The binder covers a largely helical surface of HxlR, a helix-turn-helix transcriptional activator. One part of this surface is a helix end and its adjoining loop, with an exposed tyrosine. The other is a helical stretch in which leucines and a tryptophan lie among glutamates.

Target sequence: MELSDEQKEKFAAICSALSDEDDGLKREVLTHTGNRWSLSIIYALGTRGPLRHAELGRALAGVTQRMLTRTLRHLERDGLISRHDYQQKYPHPHVEYQLTPIGEGILLNMLPMWEWILSNAAAIRDSRERFGND

Starting design, an 84-residue minibinder: HSSSSSEDALAFIAEMKAIFEELAKQASPEQLEMIRMFAEFISLFERLVKRAAQGDSSVKENLKRLRRFLRFLAEFFKQMVKSQ

The predicted pose of the binder on its target:
């Protein structure tokens, strides 16, 4: 099967945008969709709503405090989550994290990809099994 | 007067909850973790419905995408537990 000239140009533009080393922003945002802890945080905030640091730590099995803090900082820097300090409302420090519209957008735009992965999971498993037998 | 869109969303939520609860009863222990994880998208749908009811028209396309995804998941998991 041969791509049209328009399809080839569109594909080349996408590949160029993803490989742009002078602007790591696009690459870093895309990396969140494949990073275990970034995706887990986005998922937890999307499905459960605003959460505190300790609640996220409990939701993310195996995450260390240092890794959670680092990942939250990166997601906040990239505008995917927001940090809200409610110190005046509570007798103790109370900080919550929540998805921004951008973070929610990433989560909801991944649904077609997850659907595709789930639909093809058996073929992927079969490929892995064949590879291991050789 | 049209409240059918709101009633349709509530009916959909109830349907999805019932389906995922029944799937959880039929699932093997290995399947159950995945089913429970994806069932949490029903909570996301509920929150978006609430935002739409409060006048946030920007969630309309997201509700459509999520409804389609939840339908896909329900059918996917039904086939998965059947084939065990």
């Amino acid at each position: 099967m041969e791509l049209s000239d328009e399809q080839k140009e569109k594909f080349a533009a996408i590949c160029s945008a993803l490989s742009d080393e002078d602007d790591g922003l696009k690459r870093e945002v895309l990396t969140h969709t494949g990073n275990r802890w970034s995706l887990s945080i986005i998922y937890a905030l999307g499905t459960r709503g605003p959460l505190r640091h300790a609640e996220l730590g409990r939701a993310l099995a195996g995450v260390t405090q240092r890794m959670l803090t680092r990942t939250l900082r990166h997601l906040e820097r990239d505008g995917l989550i927001s940090r809200h300090d409610y110190q005046q409302k509570y007798p103790h420090p109370h900080v919550e994290y929540q998805l921004t519209p951008i973070g929610e957008g990433i989560l909801l735009n991944m649904l077609p990809m997850w659907e595709w992965i789930l639909s093809n999971a058996a073929a992927i498993r079969d490929s892995r099994e064949r590879f291991g037998n050789d | 007067h049209s409240s059918s869109s709101s009633e349709d969303a509530l009916a959909f939520i109830a349907e999805m909850k019932a389906i995922f609860e029944e799937l959880a009863k039929q699932a093997s222990p290995e399947q159950l973790e995945m089913i429970r994880m994806f069932a949490e998208f029903i909570s996301l749908f509920e929150r978006l419905v609430k935002r739409a009811a409060q006048g946030d028209s920007s969630v309309k396309e997201n509700l459509k995408r999520l409804r389609r995804f939840l339908r896909f998941l329900a059918e996917f998991f039904k086939q998965m537990v059947k084939s065990q």

All structures here are computed, and every effect on binding is a judgment drawn from the predicted interface, with nothing measured.

The binder's helix 2 lays Met37, Glu40, Phe41, Leu44 and Arg47 along target Tyr43 to Arg48, while its Arg51 pairs with target Glu104. Helix 3 follows the target from Leu108 to Leu118, using Asn62, Arg65, Arg68, Phe69, Phe72 and Phe76. Each mutant is built on the running best and compared with it, beginning with this design.

## Mutant 1: F41V and L66F

Flag on F41V with L66F: possible large affinity loss. Binder Phe41 rests against target Tyr43, Leu107 and Leu111, while binder Leu66 only grazes target Leu108 and Leu111. The mutant cannot be placed reliably on the target, so its contacts are unknown. Valine may leave a gap, or the new phenylalanine may crowd its neighbours.

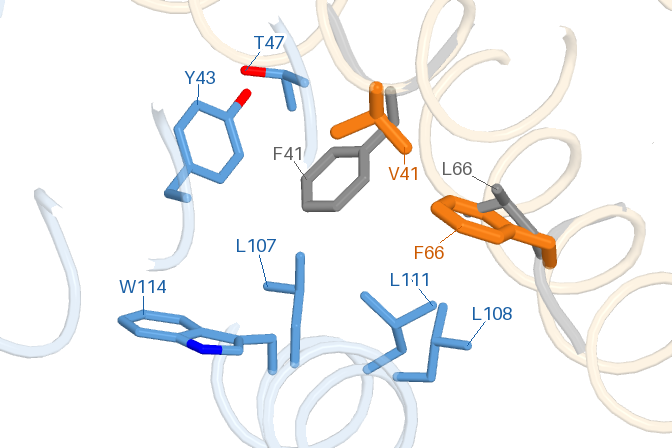
F41V and L66F near target Tyr43, Leu107, Leu108 and Leu111, with old side chains gray, new ones orange and target residues blue. Each close-up shows one of several predicted models, with close polar atoms joined by dashes; some don't hold up in repeat predictions, and the text doesn't count them.

## Mutant 2: L66M and F76D

With L66M and F76D, predicted binding weakens, and again no dependable pose emerges. Methionine keeps binder position 66 nonpolar beside target Leu108 and Leu111. Aspartate is the harsher change, putting a charge where binder Phe76 meets target Leu118. Burying a carboxylate is costly, which makes F76D the likelier cause, though it is not isolated.

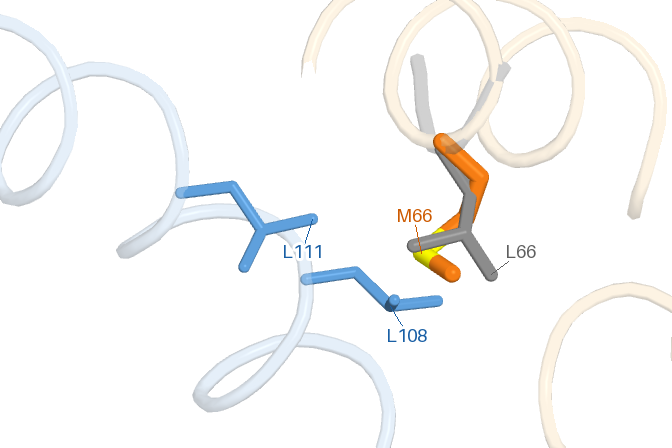
L66M beside target Leu108 and Leu111.

## Mutant 3: L44I and R65L

With L44I and R65L in place, the target is predicted to be engaged less well than by the running best. Binder Ile44 keeps leucine's contact with target Gly46 and adds Thr47. Binder Arg65 donates a hydrogen bond to target Asn109, whereas leucine cannot and merely brushes that region. The lost bond plausibly outweighs the added contact.

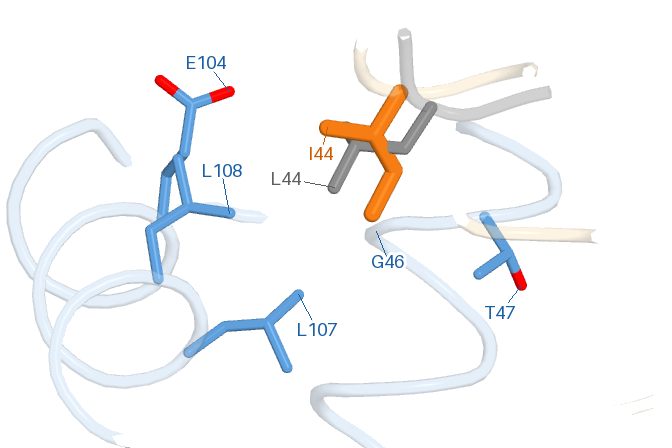
L44I among target Gly46, Thr47, Glu104, Leu107 and Leu108.

## Mutant 4: L44E and F69W

Now, when it comes to L44E and F69W, modelled binding gets much worse, leaving no trustworthy pose. Glutamate brings a charge to the spot where binder Leu44 covers target Gly46, near the acidic Glu104. Tryptophan enlarges binder Phe69, which already sits against target Leu111 and Trp114. Repulsion, crowding or both could be responsible.

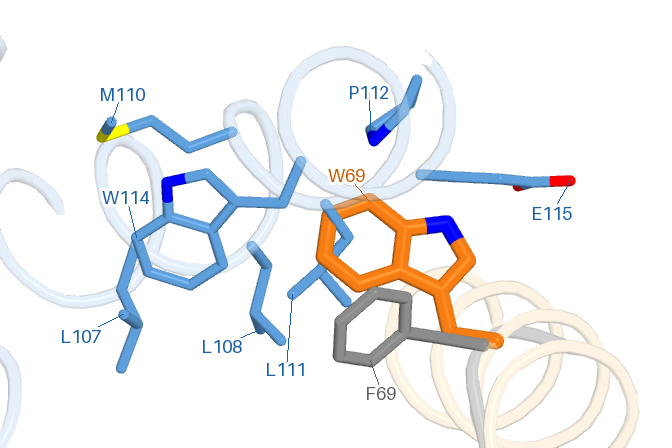
F69W, laid onto the earlier design's pose, near target Leu111, Trp114 and Glu115.

## Mutant 5: F41V and R47Q

F41V with R47Q yields a binder expected to grip the target far less firmly than the running best. Its placement is uncertain. Glutamine shortens binder Arg47, which hydrogen-bonds to the backbone of target Gly46. Both mutants carrying F41V fall steeply, suggesting that valine is too small for this nonpolar site, although each has a second substitution.

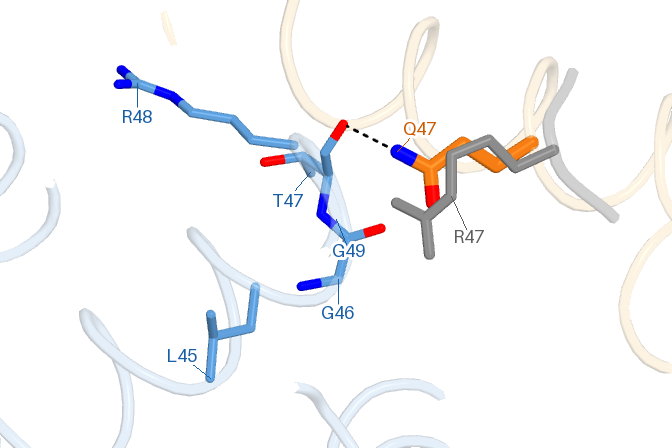
R47Q beside target Leu45 through Gly49.

## Mutant 6: E40R and R68M

Flag on E40R with R68M: possible no-op for affinity. Binder Glu40 hydrogen-bonds to target Thr47 and forms a salt bridge with Arg48. Arginine still lies against target Tyr43 and Thr47, but brings like charge near Arg48. Binder Met68 gives up the salt bridge to target Glu115. These ion pairs appear dispensable, perhaps because water competes well for exposed charges.

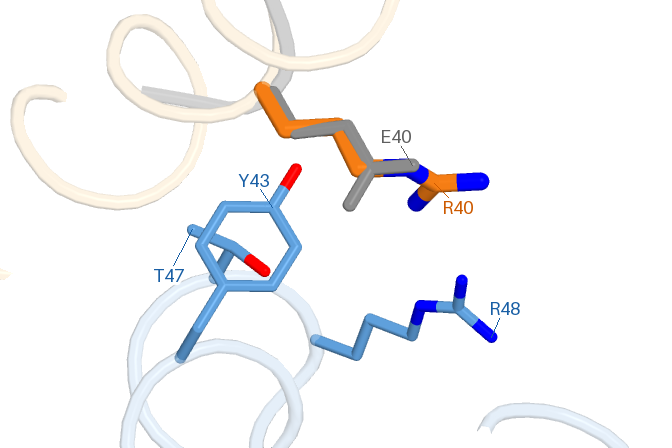
E40R near target Tyr43, Thr47 and Arg48.

## Mutant 7: E40N and S43D

With E40N and S43D, computed binding holds about steady. Binder Asn40 trades glutamate's polar links to target Thr47 and Arg48 for a hydrogen bond to Tyr43, while still touching Thr47. Binder Asp43 loses serine's faint contact with target Thr47, which binder Phe41 now reaches. Again the salt bridge at position 40 seems optional.

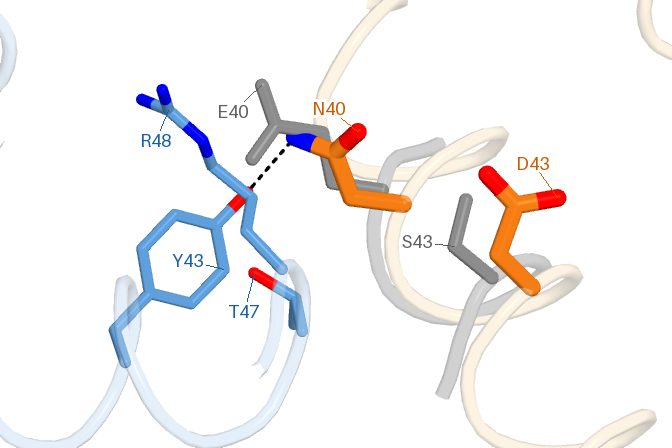
E40N and S43D near target Tyr43, Thr47 and Arg48.

## Mutant 8: S43I and L48M

With S43I and L48M in place, the target is predicted to be engaged about as well as by the running best. Binder Ile43 skims target Thr47, just as serine does. Binder Met48 settles against target Glu104 and Leu108, which leucine hardly reaches. Extra contact at the margin does not necessarily bring a gain.

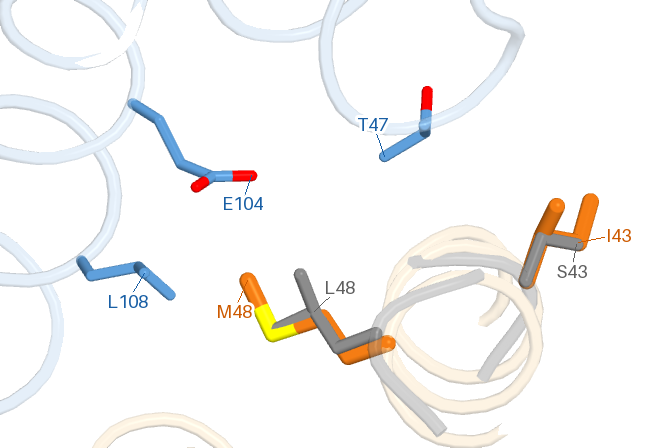
L48M and S43I near target Thr47, Glu104 and Leu108.

## Mutant 9: M37F and L44F

Now, when it comes to M37F and L44F, predicted binding gets much better. Binder Phe37 keeps methionine's backbone hydrogen bond and side-chain contact with target Tyr43. Where binder Leu44 covers only target Gly46, Phe44 also spans Thr47, Glu104, Leu107 and Leu108. Glycine leaves room for a flat ring, which seems to bridge the two parts of the surface.

Elsewhere, binder Phe38 meets target Leu118, binder Arg47 reaches target Gly49, and binder Arg65 bonds to the backbone of target Leu108. Position 44 changes most visibly, but the credit belongs to the pair. This mutant becomes the running best.

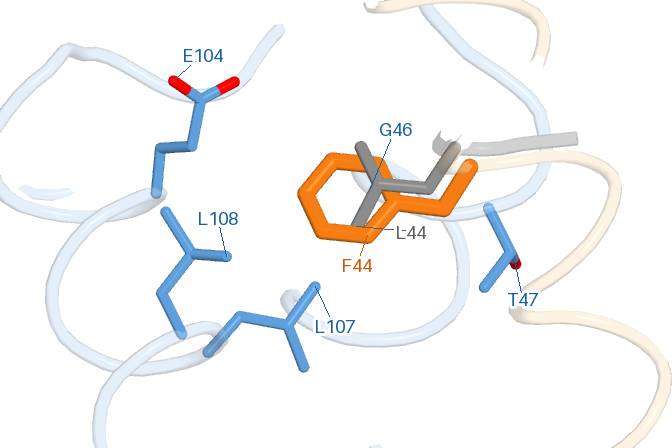
L44F among target Gly46, Thr47, Glu104, Leu107 and Leu108.

## Mutant 10: E40Q and R47Q

E40Q with R47Q yields a binder modelled to grip the target less firmly than the running best. Binder Gln40 keeps target Tyr43 but leaves Thr47. Binder Gln47 loses arginine's bond to the target Gly46 backbone and only skirts the loop. Binder Phe41 and Phe44 also slip from target Trp114 and Thr47, respectively. Given the earlier tolerance at position 40, losing the arginine is the stronger suspect.

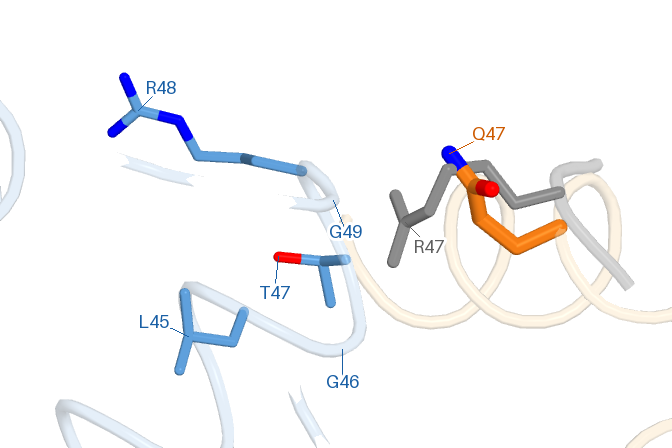
R47Q against target Gly46, Thr47, Arg48 and Gly49.

## Mutant 11: E40F and R47S

Flag on E40F with R47S: possible affinity loss. Binder Ser47 retains the hydrogen bond to target Gly46 but lacks arginine's reach across Arg48 and Gly49, so that bond alone may not suffice. Binder Phe40 holds target Tyr43 but not Thr47. Despite new contacts elsewhere, binder Phe37 loses its backbone bond to target Tyr43, and binder Phe41 leaves target Leu107 and Trp114.

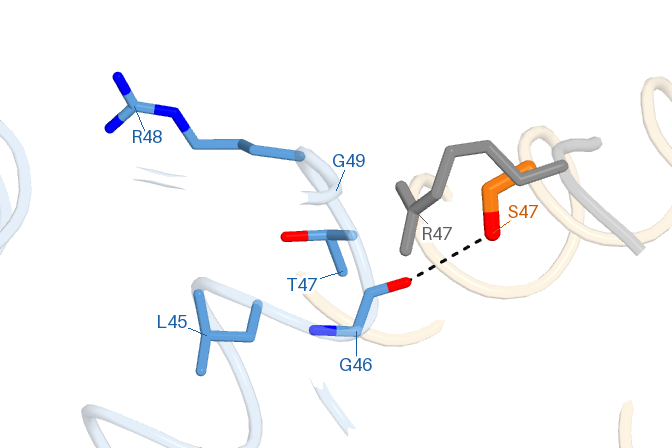
R47S beside target Gly46, Arg48 and Gly49.

## Mutant 12: F38Y and E40F

With F38Y and E40F, predicted binding weakens sharply. Binder Phe38 nestles against target Trp114 and Leu118, but tyrosine only glances off Trp114, perhaps because its hydroxyl suits this nonpolar patch poorly. Binder Phe40 keeps glutamate's contacts with target Tyr43 and Thr47. As in the previous E40F mutant, the backbone bond from binder Phe37 disappears, so both substitutions may contribute.

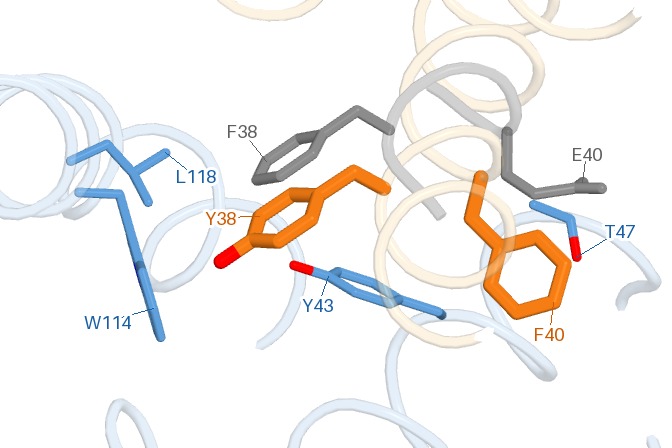
E40F and F38Y near target Tyr43, Thr47, Trp114 and Leu118.

## Mutant 13: R51K and R65N

With R51K and R65N in place, the modelled target is engaged less well than by the running best. Binder Lys51 preserves the salt bridge to target Glu104. Binder Arg65 lies along target Leu108 and hydrogen-bonds to its backbone and to Asn109, while asparagine does none of this and just brushes Leu111. Together with R65L, this suggests that position 65 needs both length and hydrogen-bond donors.

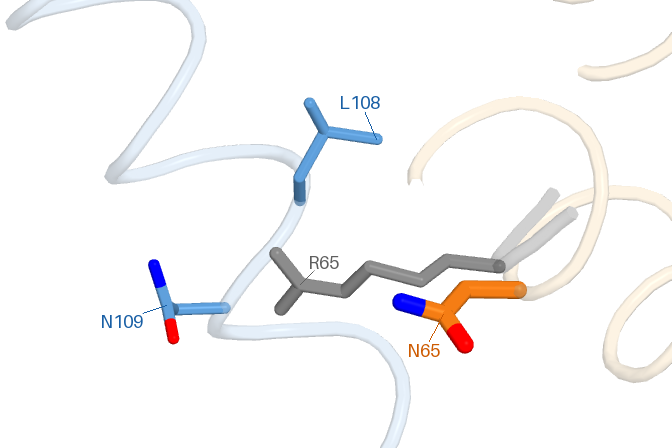
R65N near target Leu108 and Asn109.

## Mutant 14: F37Y and F38L

Now, when it comes to F37Y and F38L, computed binding gets worse. Binder Tyr37 meets target Tyr43 as phenylalanine does, backbone bond included. Binder Leu38 abandons target Trp114 and Leu118 and only grazes Tyr43, and binder Arg65 loses its hold on target Leu108 and Asn109. Leucine may be too short to stand in for the ring.

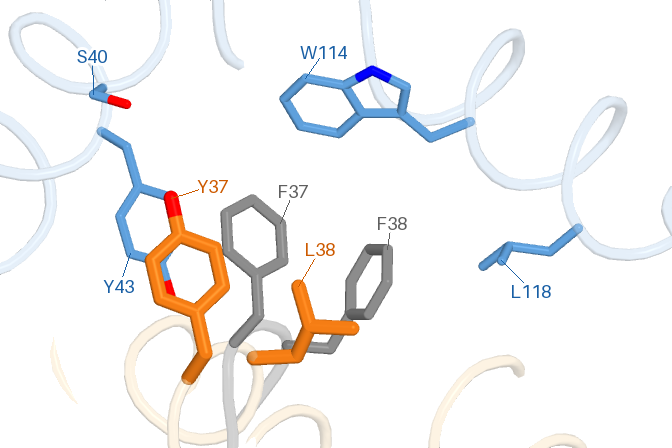
F37Y and F38L near target Tyr43, Trp114 and Leu118.

## Mutant 15: F37H and F76V

F37H with F76V yields a binder predicted to grip the target far less firmly than the running best. Binder His37 still touches target Tyr43 and hydrogen-bonds to it, though the backbone bond is gone. Binder Val76 falls short of target Leu118, binder Phe38 leaves target Trp114 and Leu118, and binder Arg65 loses its bond to target Leu108. Uncovering the nonpolar patch around Leu118 is a plausible cause.

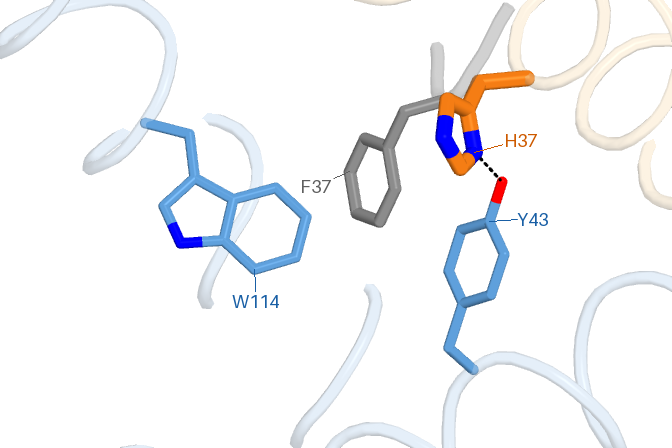
F37H near target Tyr43 and Trp114.

## Mutant 16: E40F and L73N

Flag on E40F with L73N: possible large affinity loss. No reliable pose remains. Phenylalanine again replaces binder Glu40 beside target Tyr43 and Thr47. Binder Leu73 has only marginal contact with target Leu118, so asparagine might do harm by disturbing the binder's own helical packing. E40F also recurs in weaker mutants, and the two effects cannot be separated.

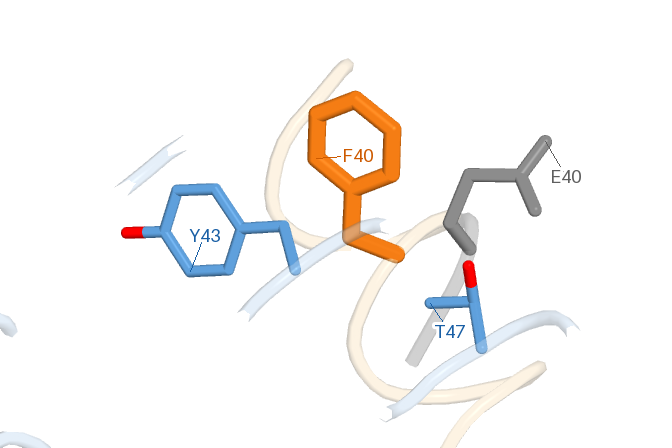
E40F beside target Tyr43 and Thr47.

## Mutant 17: F41I and S43G

With F41I and S43G, predicted binding improves. Binder Ile41 keeps target Tyr43 but gives up phenylalanine's contacts with Leu107, Leu111 and Trp114. Binder Gly43, like serine, just skims target Thr47, and binder Phe69 gains contact with target Glu115. These contacts do not readily explain the gain, though the smaller residues may let the helices settle more closely.

Position 41 evidently need not be aromatic. Isoleucine may fill space that valine cannot, but valine is tested only without Phe37 and Phe44. This mutant becomes the running best.

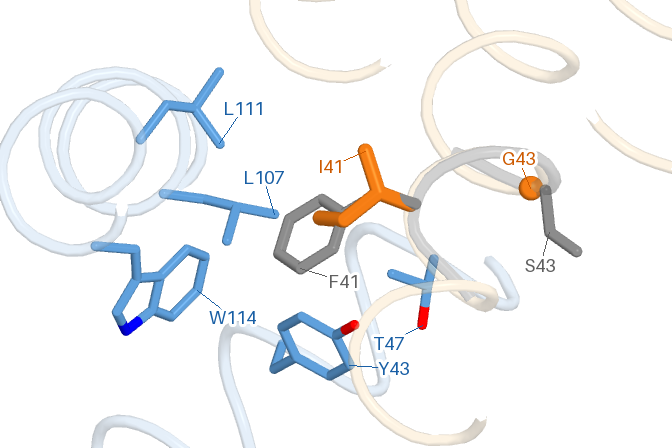
F41I and S43G near target Tyr43, Thr47, Leu107, Leu111 and Trp114.

## Mutant 18: E46R and S57T

With E46R and S57T in place, the target is expected to be engaged about as well as by the running best. Neither binder position, 46 in helix 2 or 57 in helix 3, makes lasting contact with the target before or after. That probably explains why even a charge reversal matters so little. The running best is unchanged.

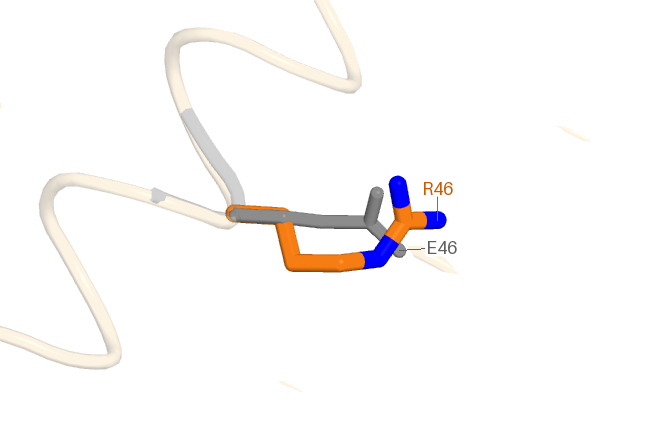
E46R, with no target residue close enough to be drawn.

## What the target wants

The best design overall is mutant 17, carrying M37F, F41I, S43G and L44F. Its interface is confidently modelled, and it is predicted to bind far better than the starting design.

Final design: HSSSSSEDALAFIAEMKAIFEELAKQASPEQLEMIRFFAEIIGFFERLVKRAAQGDSSVKENLKRLRRFLRFLAEFFKQMVKSQ

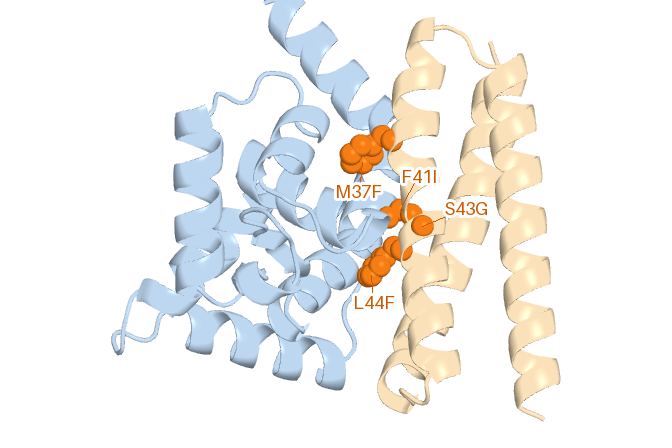
The whole final complex, with the target pale blue, the binder pale orange and side chains that differ from the start as orange spheres.

The predictions favor a nonpolar centre, though paired substitutions make each assignment an inference. On binder helix 2, they favor Phe44 bridging target Gly46 and Thr47 to Leu107 and Leu108, Phe37 and Ile41 against target Tyr43, and Phe38 over target Trp114 and Leu118. On helix 3, the best design retains Leu66, Phe69, Phe72 and Phe76 along the target from Leu108 to Leu118.

At the edges, they favor long hydrogen-bond donors: binder Arg47 at the target Gly46 backbone and binder Arg65 at target Leu108 and Asn109. Binder Arg51 supplies a positive partner for target Glu104. The salt bridges from binder positions 40 and 68 seem optional in the starting design, and positions 43, 46 and 57 appear tolerant.

The predictions argue against shortening binder Arg47 or Arg65, replacing Phe38 with tyrosine or leucine, placing valine at 41 or 76, enlarging positions 66 or 69 with bulkier aromatic side chains, and putting phenylalanine at 40. They also disfavor charged or polar side chains at the nonpolar binder positions 44, 73 and 76.